# Fitting a nanobody to the helical face of a ribbon-helix-helix protein

The surface this nanobody covered was a helical face of its target, a bacterial ribbon-helix-helix domain-containing protein. It combined leucine, isoleucine and phenylalanine side chains with acidic groups, neighbouring histidines and an arginine-rich stretch. All structures and binding effects described here were computed, not measured.

Target sequence: MCEFFVTADPILYESRTRSVRIHGVHTSIRLENFVWDTLAILAADENMTTNALIVQFHDEILHHRGDVQNFTSFLRVTCLRYLRRKCDQLEAARQAEGVMQAQMAPQKRTLQTTH

Starting nanobody: DVQLVESGGGLVQPGGSLRLSCAASGFSYIVFAMGWFRQAPGKEREFIGAIDVDIGSTFYAVSVKGRFTISRDNSKNTLYLQMNSLRPEDTAVYYCAAPSIDSDKPAAYRYWGQGTLVTVSS

Computed backbone of the complex, before any changes:
């Protein structure tokens, strides 16, 4: 496990700056490529573009605090929470599938009329 | 989109208890918190409390701390507000709401229910 993480492709933690238009103002955001990729996946799951998602989060923070500080940290944490919830959702679905397969176990030999 | 429907409001005597429900439908990976607000006639919406949907930590307005409890049933996607030791000043329309972040500011909440009326009277 440790060797697996150390040999991961370095491009994943290279940072990339992208310009995001927030209400007509271009804002530069610098994030790791893995975070950008995760934001794009999250946005797609929400039927949004990545930029629309970022604008929505920016607006929510602005309304809460009156300014936007530590926005890149918020975006990184949001990606982590998304991935954790996605894993939990998939695990719940796997458990439900297992219960459904158990309920489909071979029927007892008792013959009954079907209506 | 997330849709929220409150229920459980009604008439209750002072000192009584009432449990409100908020059924959430639809699914969103970006709703990380849910909260309760209330609005008495002629007043602004007042924050009651919120819960983080992943961790389950709660925080409350001072006016209701110790009397109201927020909980959530993840299997039914339902938020609850248990109200104890009710007072006439608790009379209001109660709203559930959902933001991406925990907040005591109504403006930070994107999704709102239509509200349920709670009346505390003799």
């Amino acid at each position: 496990m440790c060797e697996f993480f150390v040999t991961a492709d370095p491009i994943l933690y290279e940072s990339r700056t992208r310009s995001v238009r927030i209400h007509g103002v271009h804002t530069s955001i610098r994030l790791e490529n893995f975070v950008w990729d995760t934001l794009a996946i999250l946005a797609a799951d929400e039927n949004m573009t990545t930029n629309a998602l970022i604008v929505q989060f920016h607006d929510e923070i602005l309304h809460h605090r009156g300014d936007v500080q530590n926005f890149t940290s918020f975006l990184r944490v949001t990606c982590l929470r998304y991935l954790r919830r996605k894993c939990d959702q998939l695990e719940a679905a796997r458990q439900a599938e297992g219960v459904m397969q158990a309920q489909m176990a071979p029927q007892k030999r008792t013959l009954q009329t079907t209506h | 989109d997330v849709q929220l429907v409150e229920s459980g409001g009604g008439l209750v005597q002072p000192g009584g208890s009432l449990r409100l429900s908020c059924a959430a439908s639809g699914f969103s990976y970006i709703v990380f918190a849910m909260g309760w607000f209330r609005q008495a006639p002629g007043k602004e919406r007042e924050f009651i409390g919120a819960i983080d949907v992943d961790i389950g930590s709660t925080f409350y307005a001072v006016s209701v701390k110790g009397r109201f409890t927020i909980s959530r049933d993840n299997s039914k996607n339902t938020l609850y507000l248990q109200m104890n030791s009710l007072r006439p000043e608790d009379t209001a329309v109660y709203y559930c709401a959902a933001p991406s972040i925990d907040s005591d500011k109504p403006a930070a909440y994107r999704y709102w229910g239509q509200g349920t009326l709670v009346t505390v009277s003799s």

In the starting model, the binder's CDR1 loop reached from the target's L42 and E46 across to its R85 and Q89. CDR2 met the target's R81 and R85, while CDR3 lay along target residues Q56 to H64. Each round made one change to the incumbent, meaning the best design up to that point.

## The three loops against the histidines and arginines

Round 1 tried A108->V in CDR3, where the alanine only grazed the target's E60, H63 and H64. As far as binding went, the change was predicted to be detrimental. The variant could not be placed reliably on the target, so any explanation is a guess, but a branched side chain may have been too bulky so close to the helix.

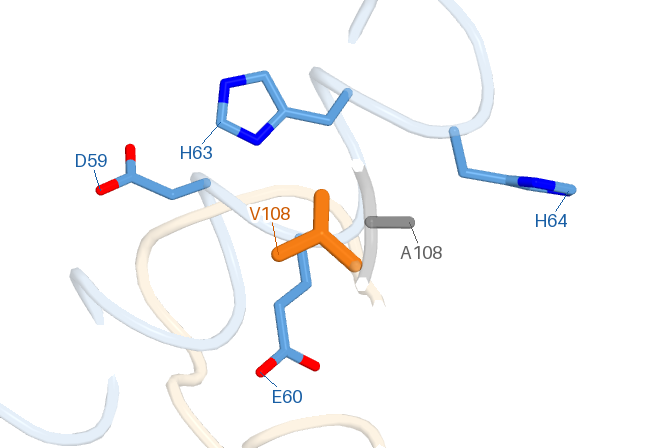
A108->V laid onto the earlier pose near target D59, E60, H63 and H64, with the old side chain gray, the new one orange and target residues blue. Only one of the repeated predictions is pictured each time, with dashes for its possible hydrogen bonds; a bond that most other predictions lack is treated as absent in the text.

Round 2 made F32->L in CDR1. The phenylalanine rested against the target's T78, R81 and R85, and its backbone hydrogen-bonded to that R81. The prediction suggested a less potent binder than the incumbent. No dependable arrangement of the complex emerged. Aromatic rings lie well against arginines, and leucine probably could not replace that flat surface.

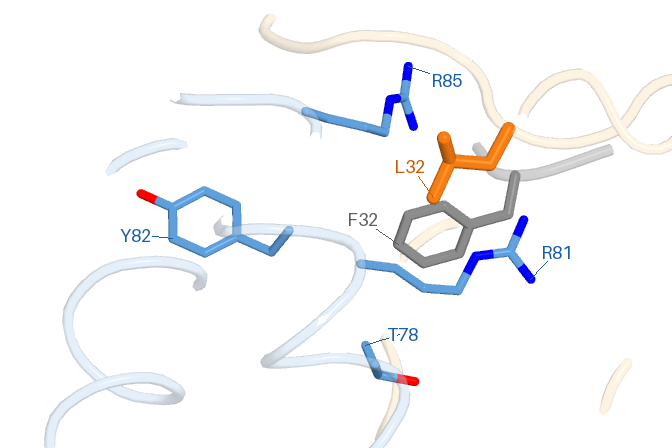
F32->L superimposed on the earlier pose, with target T78, R81, Y82 and R85.

Round 3 reversed a CDR3 charge with R110->E, replacing an arginine that lay against the target's Q56 and hydrogen-bonded to it. With this change introduced, binding was expected to weaken. The binding geometry was uncertain, although repulsion between the new carboxylate and the target's nearby E60 was a plausible cause.

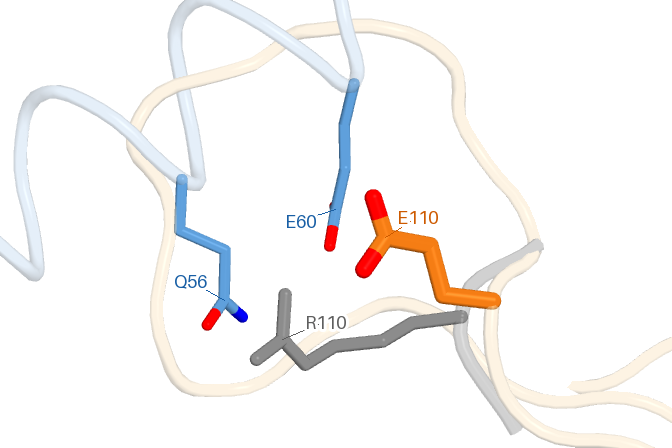
R110->E laid onto the earlier pose beside target Q56 and E60.

Round 4 took V53->E in CDR2, where the valine made only glancing contact with the target's R85. Modelled with the target, the variant seemed a weaker binder. It gave no trustworthy pose, and so no contacts to explain why. An acid near an arginine looked attractive on paper, but it may have crowded negative charge between the binder's own D52 and D54.

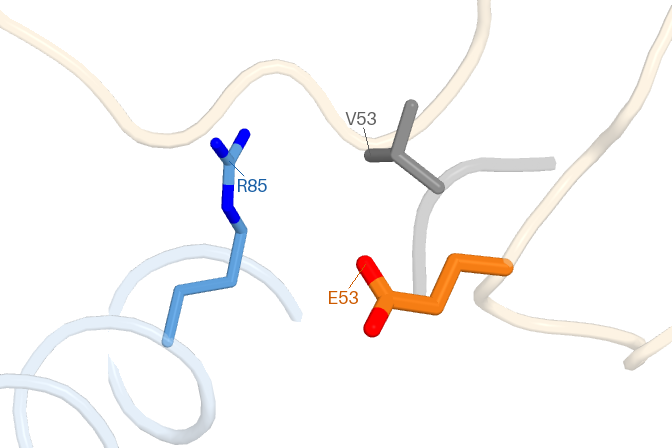
V53->E overlaid on the earlier pose next to target R85.

Round 5 tested A108->Y, placing an aromatic ring where alanine had brushed the target's E60, H63 and H64. The computed effect on binding was unfavourable, and the starting design remained the incumbent. Again the complex could not be modelled with confidence. Taken together, valine and tyrosine suggested that this position had little room to spare.

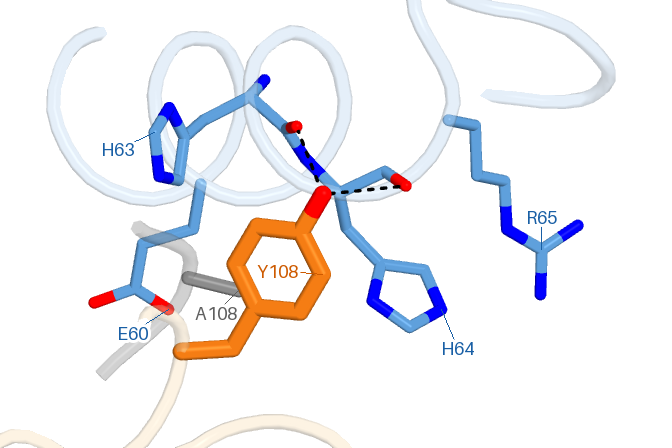
A108->Y with target E60, H63, H64 and R65.

## The CDR3 tip and the hydrophobic patch under CDR1

Round 6 introduced D102->M in CDR3, where the aspartate only just reached the target's H64. The prediction pointed to a far more potent binder, and this variant became the incumbent. Methionine had equally little contact with that histidine, but the neighbouring binder residue I101 now leaned on the target's E60. The benefit was therefore probably indirect: removing a negative charge may have eased the loop's approach to an acidic helix, or methionine may have suited the loop's shape better.

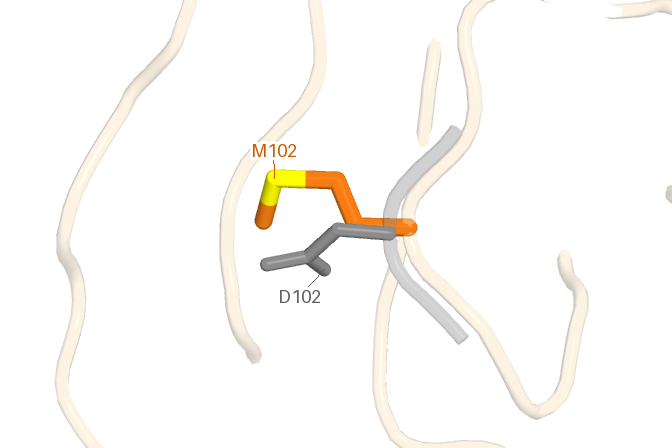
D102->M in close-up, with no target residue near enough to be drawn.

Round 7 swapped isomers with I30->L in CDR1. The isoleucine nestled among the target's L42, E46, L53 and F57. With leucine in its place, binding was predicted to weaken.

Leucine kept the same partners, but contacts shifted elsewhere. The binder's Y29 traded its backbone hydrogen bond to target R85 for simple packing, its I101 lost a backbone hydrogen bond to target E60, and its A108 came away from target H64. The branching of the side chain apparently influenced how the whole nanobody sat.

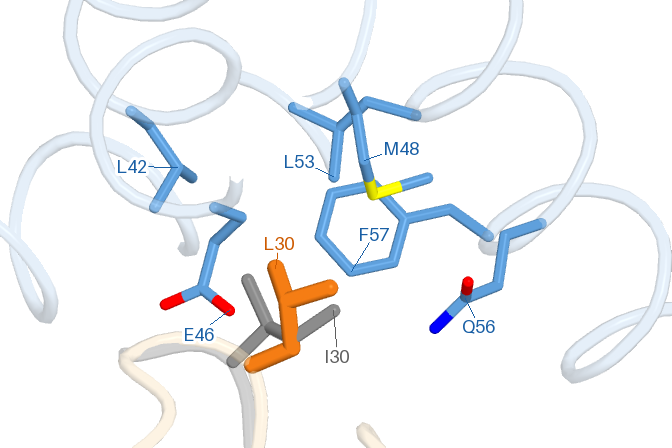
I30->L among target L42, E46, M48, L53, Q56 and F57.

## Charged side chains in CDR3 and CDR2

Round 8 made R110->T, shortening the side chain that touched and hydrogen-bonded to the target's Q56. In the modelled complex, this variant appeared to bind less well. Threonine formed a hydrogen bond to target E60 but gave up Q56. Since glutamate had also fared worse, arginine's reach and positive charge were likely both useful here.

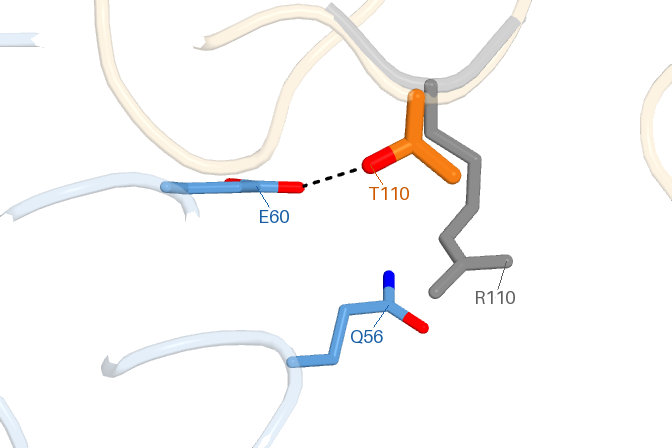
R110->T beside target Q56 and E60.

Round 9 tried D54->W in CDR2, where the aspartate formed salt bridges with the target's R81 and R85. For binding, the change was computed to be harmful. Tryptophan lay against target R81 and R84, but the salt bridges were gone, as was the backbone hydrogen bond from binder Y29 to target R85. Extra surface seemed a poor substitute for charge pairing on this basic patch.

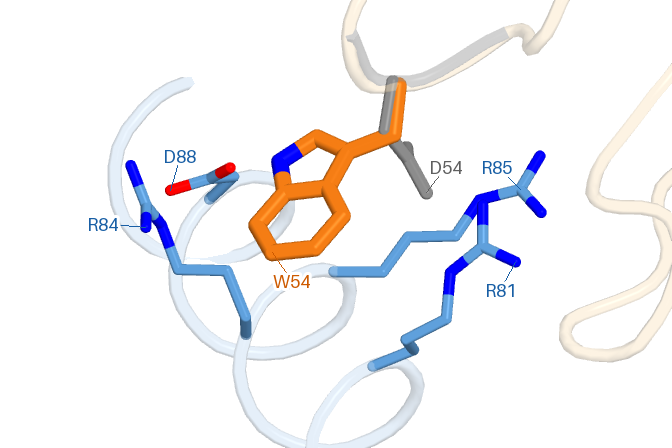
D54->W with target R81, R84, R85 and D88.

## CDR3 along the histidine-bearing helix

Round 10 tested M102->Y, replacing the methionine that skimmed the target's H64. The model suggested a binder less potent than the incumbent. Tyrosine hardly engaged that histidine either, and the binder's K105 and A108 both stopped packing against it. Being uncharged was apparently not the whole story at this position, and a rigid ring may have disturbed a loop that accommodated flexible methionine.

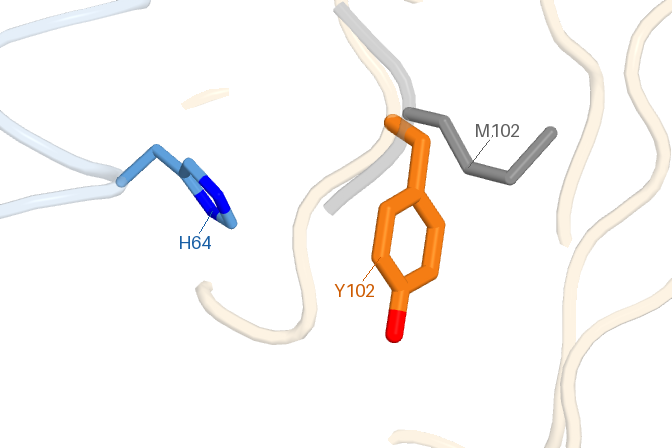
M102->Y near target H64.

Round 11 made I101->W. The isoleucine fitted against the target's E60, I61, H64 and F74, with a backbone hydrogen bond to that glutamate. Once tryptophan was introduced, binding was expected to decline. Of those partners it retained only F74, and binder A108 also lost its contact with target H64. The indole was probably too large for the recess that isoleucine had filled.

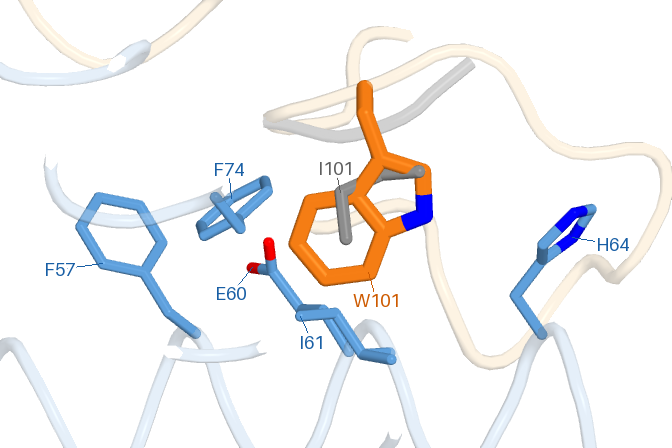
I101->W among target F57, E60, I61, H64 and F74.

Round 12 tried P99->G near the start of CDR3, where proline had only marginal contact with the target's E60. Modelled in the complex, the variant seemed a stronger binder, and it became the incumbent, with M102 retained.

Glycine was just as peripheral to target E60. The binder's A108 gained contact with target H63, while its S100 side chain and I101 backbone lost hydrogen bonds to target E60. Releasing proline's constraint may have let the loop settle more comfortably, so tallying hydrogen bonds would have been misleading here.

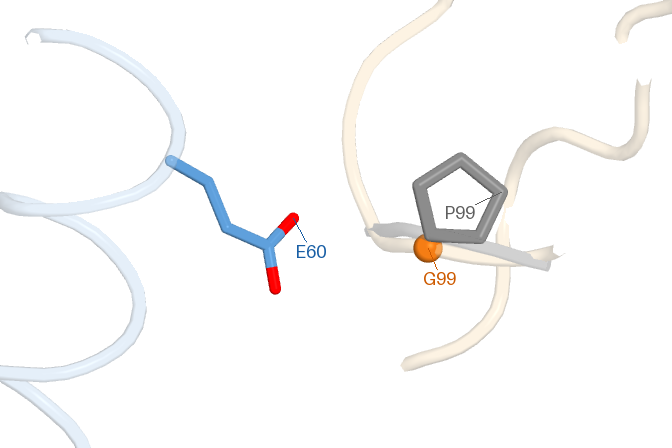
P99->G next to target E60.

Round 13 took A107->R, at an alanine that touched the target's H63 and hydrogen-bonded to it through the backbone. In terms of predicted binding, the change was neutral, and it was not carried forward. Arginine still rested on the histidine, without the backbone bond. Its longer side chain may have made up for that loss.

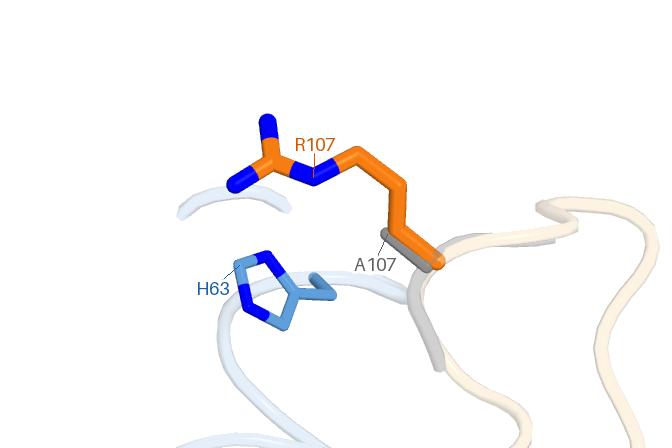
A107->R beside target H63.

## CDR1 backbone contacts and the CDR3 serines

Round 14 made V31->Q in CDR1, where valine's backbone hydrogen-bonded to the target's R85. The prediction indicated a far less potent binder. Glutamine preserved that bond, but the binder's Y29 lost its packing against target L42, its backbone hydrogen bond to target R85 and its hydrogen bond to target Q89. Valine's likely job was to support the loop shape that presented the tyrosine.

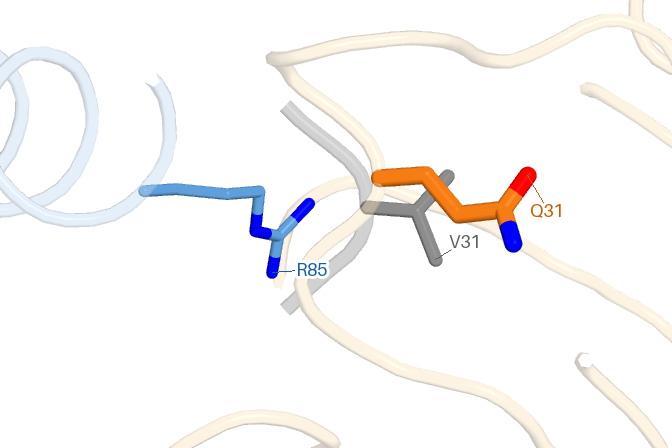
V31->Q with target R85.

Round 15 tested S100->H in CDR3. The serine sat against the target's F57 and made a backbone hydrogen bond to its E60. With histidine there, binding was predicted to weaken. The new residue kept both interactions, reached target F74 and T78, and hydrogen-bonded to the latter. However, binder F32 lost contact with target T78, and binder Y29 no longer packed against target Q89. Histidine seemed to have won its contacts at CDR1's expense.

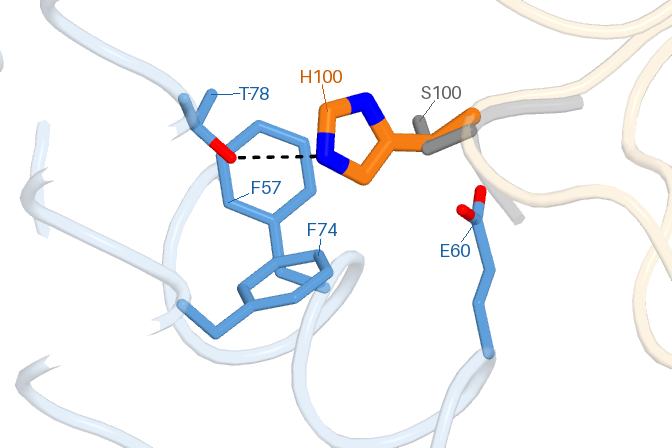
S100->H among target F57, E60, F74 and T78.

Round 16 introduced S103->Y, replacing a serine that both touched and hydrogen-bonded to the target's H64. The modelled variant appeared to be a much weaker binder. Tyrosine found no consistent partner on the target. The binder's I101 lost target H64, its A107 lost the backbone bond to target H63, and its A108 slipped off that same residue, although its S100 regained a hydrogen bond to target E60. The bulky ring probably pushed CDR3 away from the histidines.

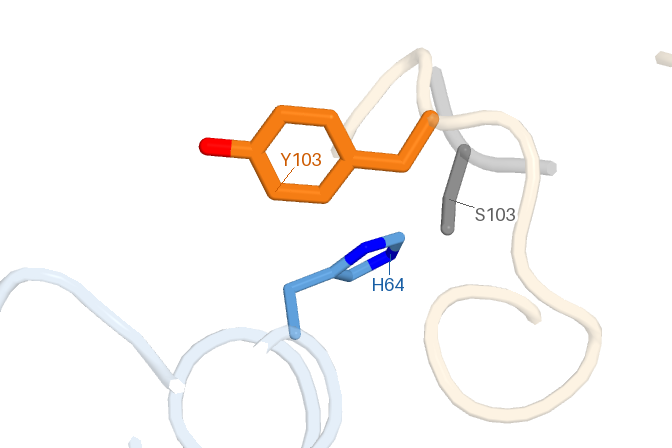
S103->Y near target H64.

## What this surface wanted from a binder

The best design overall carried D102->M and P99->G. It was predicted to bind far better than the starting nanobody, with moderate confidence in the modelled interface.

Final nanobody: DVQLVESGGGLVQPGGSLRLSCAASGFSYIVFAMGWFRQAPGKEREFIGAIDVDIGSTFYAVSVKGRFTISRDNSKNTLYLQMNSLRPEDTAVYYCAAGSIMSDKPAAYRYWGQGTLVTVSS

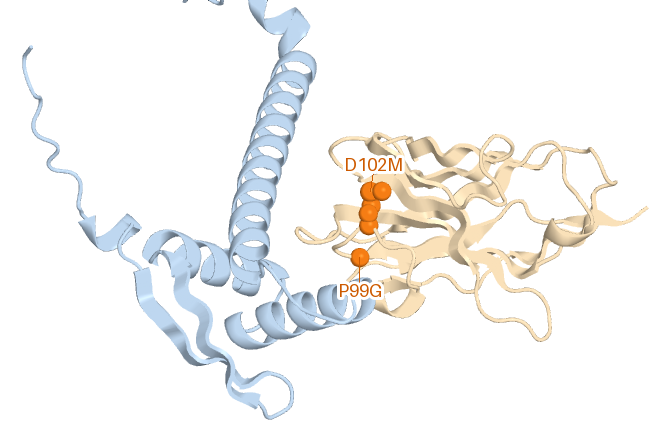
The whole final complex, with the target pale blue, the binder pale orange and the changes P99->G and D102->M shown as orange spheres.

In CDR1, the predictions favoured isoleucine at binder position 30 on the hydrophobic patch, valine at 31, and an aromatic ring at 32 against the target's arginines. The binder's Y29 also made broad contacts, though it was never varied. In CDR2, the acidic D52 and D54 paired with the basic patch formed by target R81 and R85.

In CDR3, the models preferred isoleucine at 101 against target I61 and F74, small serines at 100 and 103, alanine at 108, and arginine at 110 reaching target Q56. Binder position 107 tolerated arginine without benefit. Both gains came from CDR3 residues that scarcely met the target, glycine at 99 and methionine at 102, which probably acted through the loop around them.

The predictions argued against adding bulk where CDR3 met the target's helices at binder positions 100, 101, 103 and 108, against giving up the charges at 54 and 110, and against the polar replacements tried for the valines at 31 and 53. They favoured compact, well-matched side chains that let the three loops sit on the target together.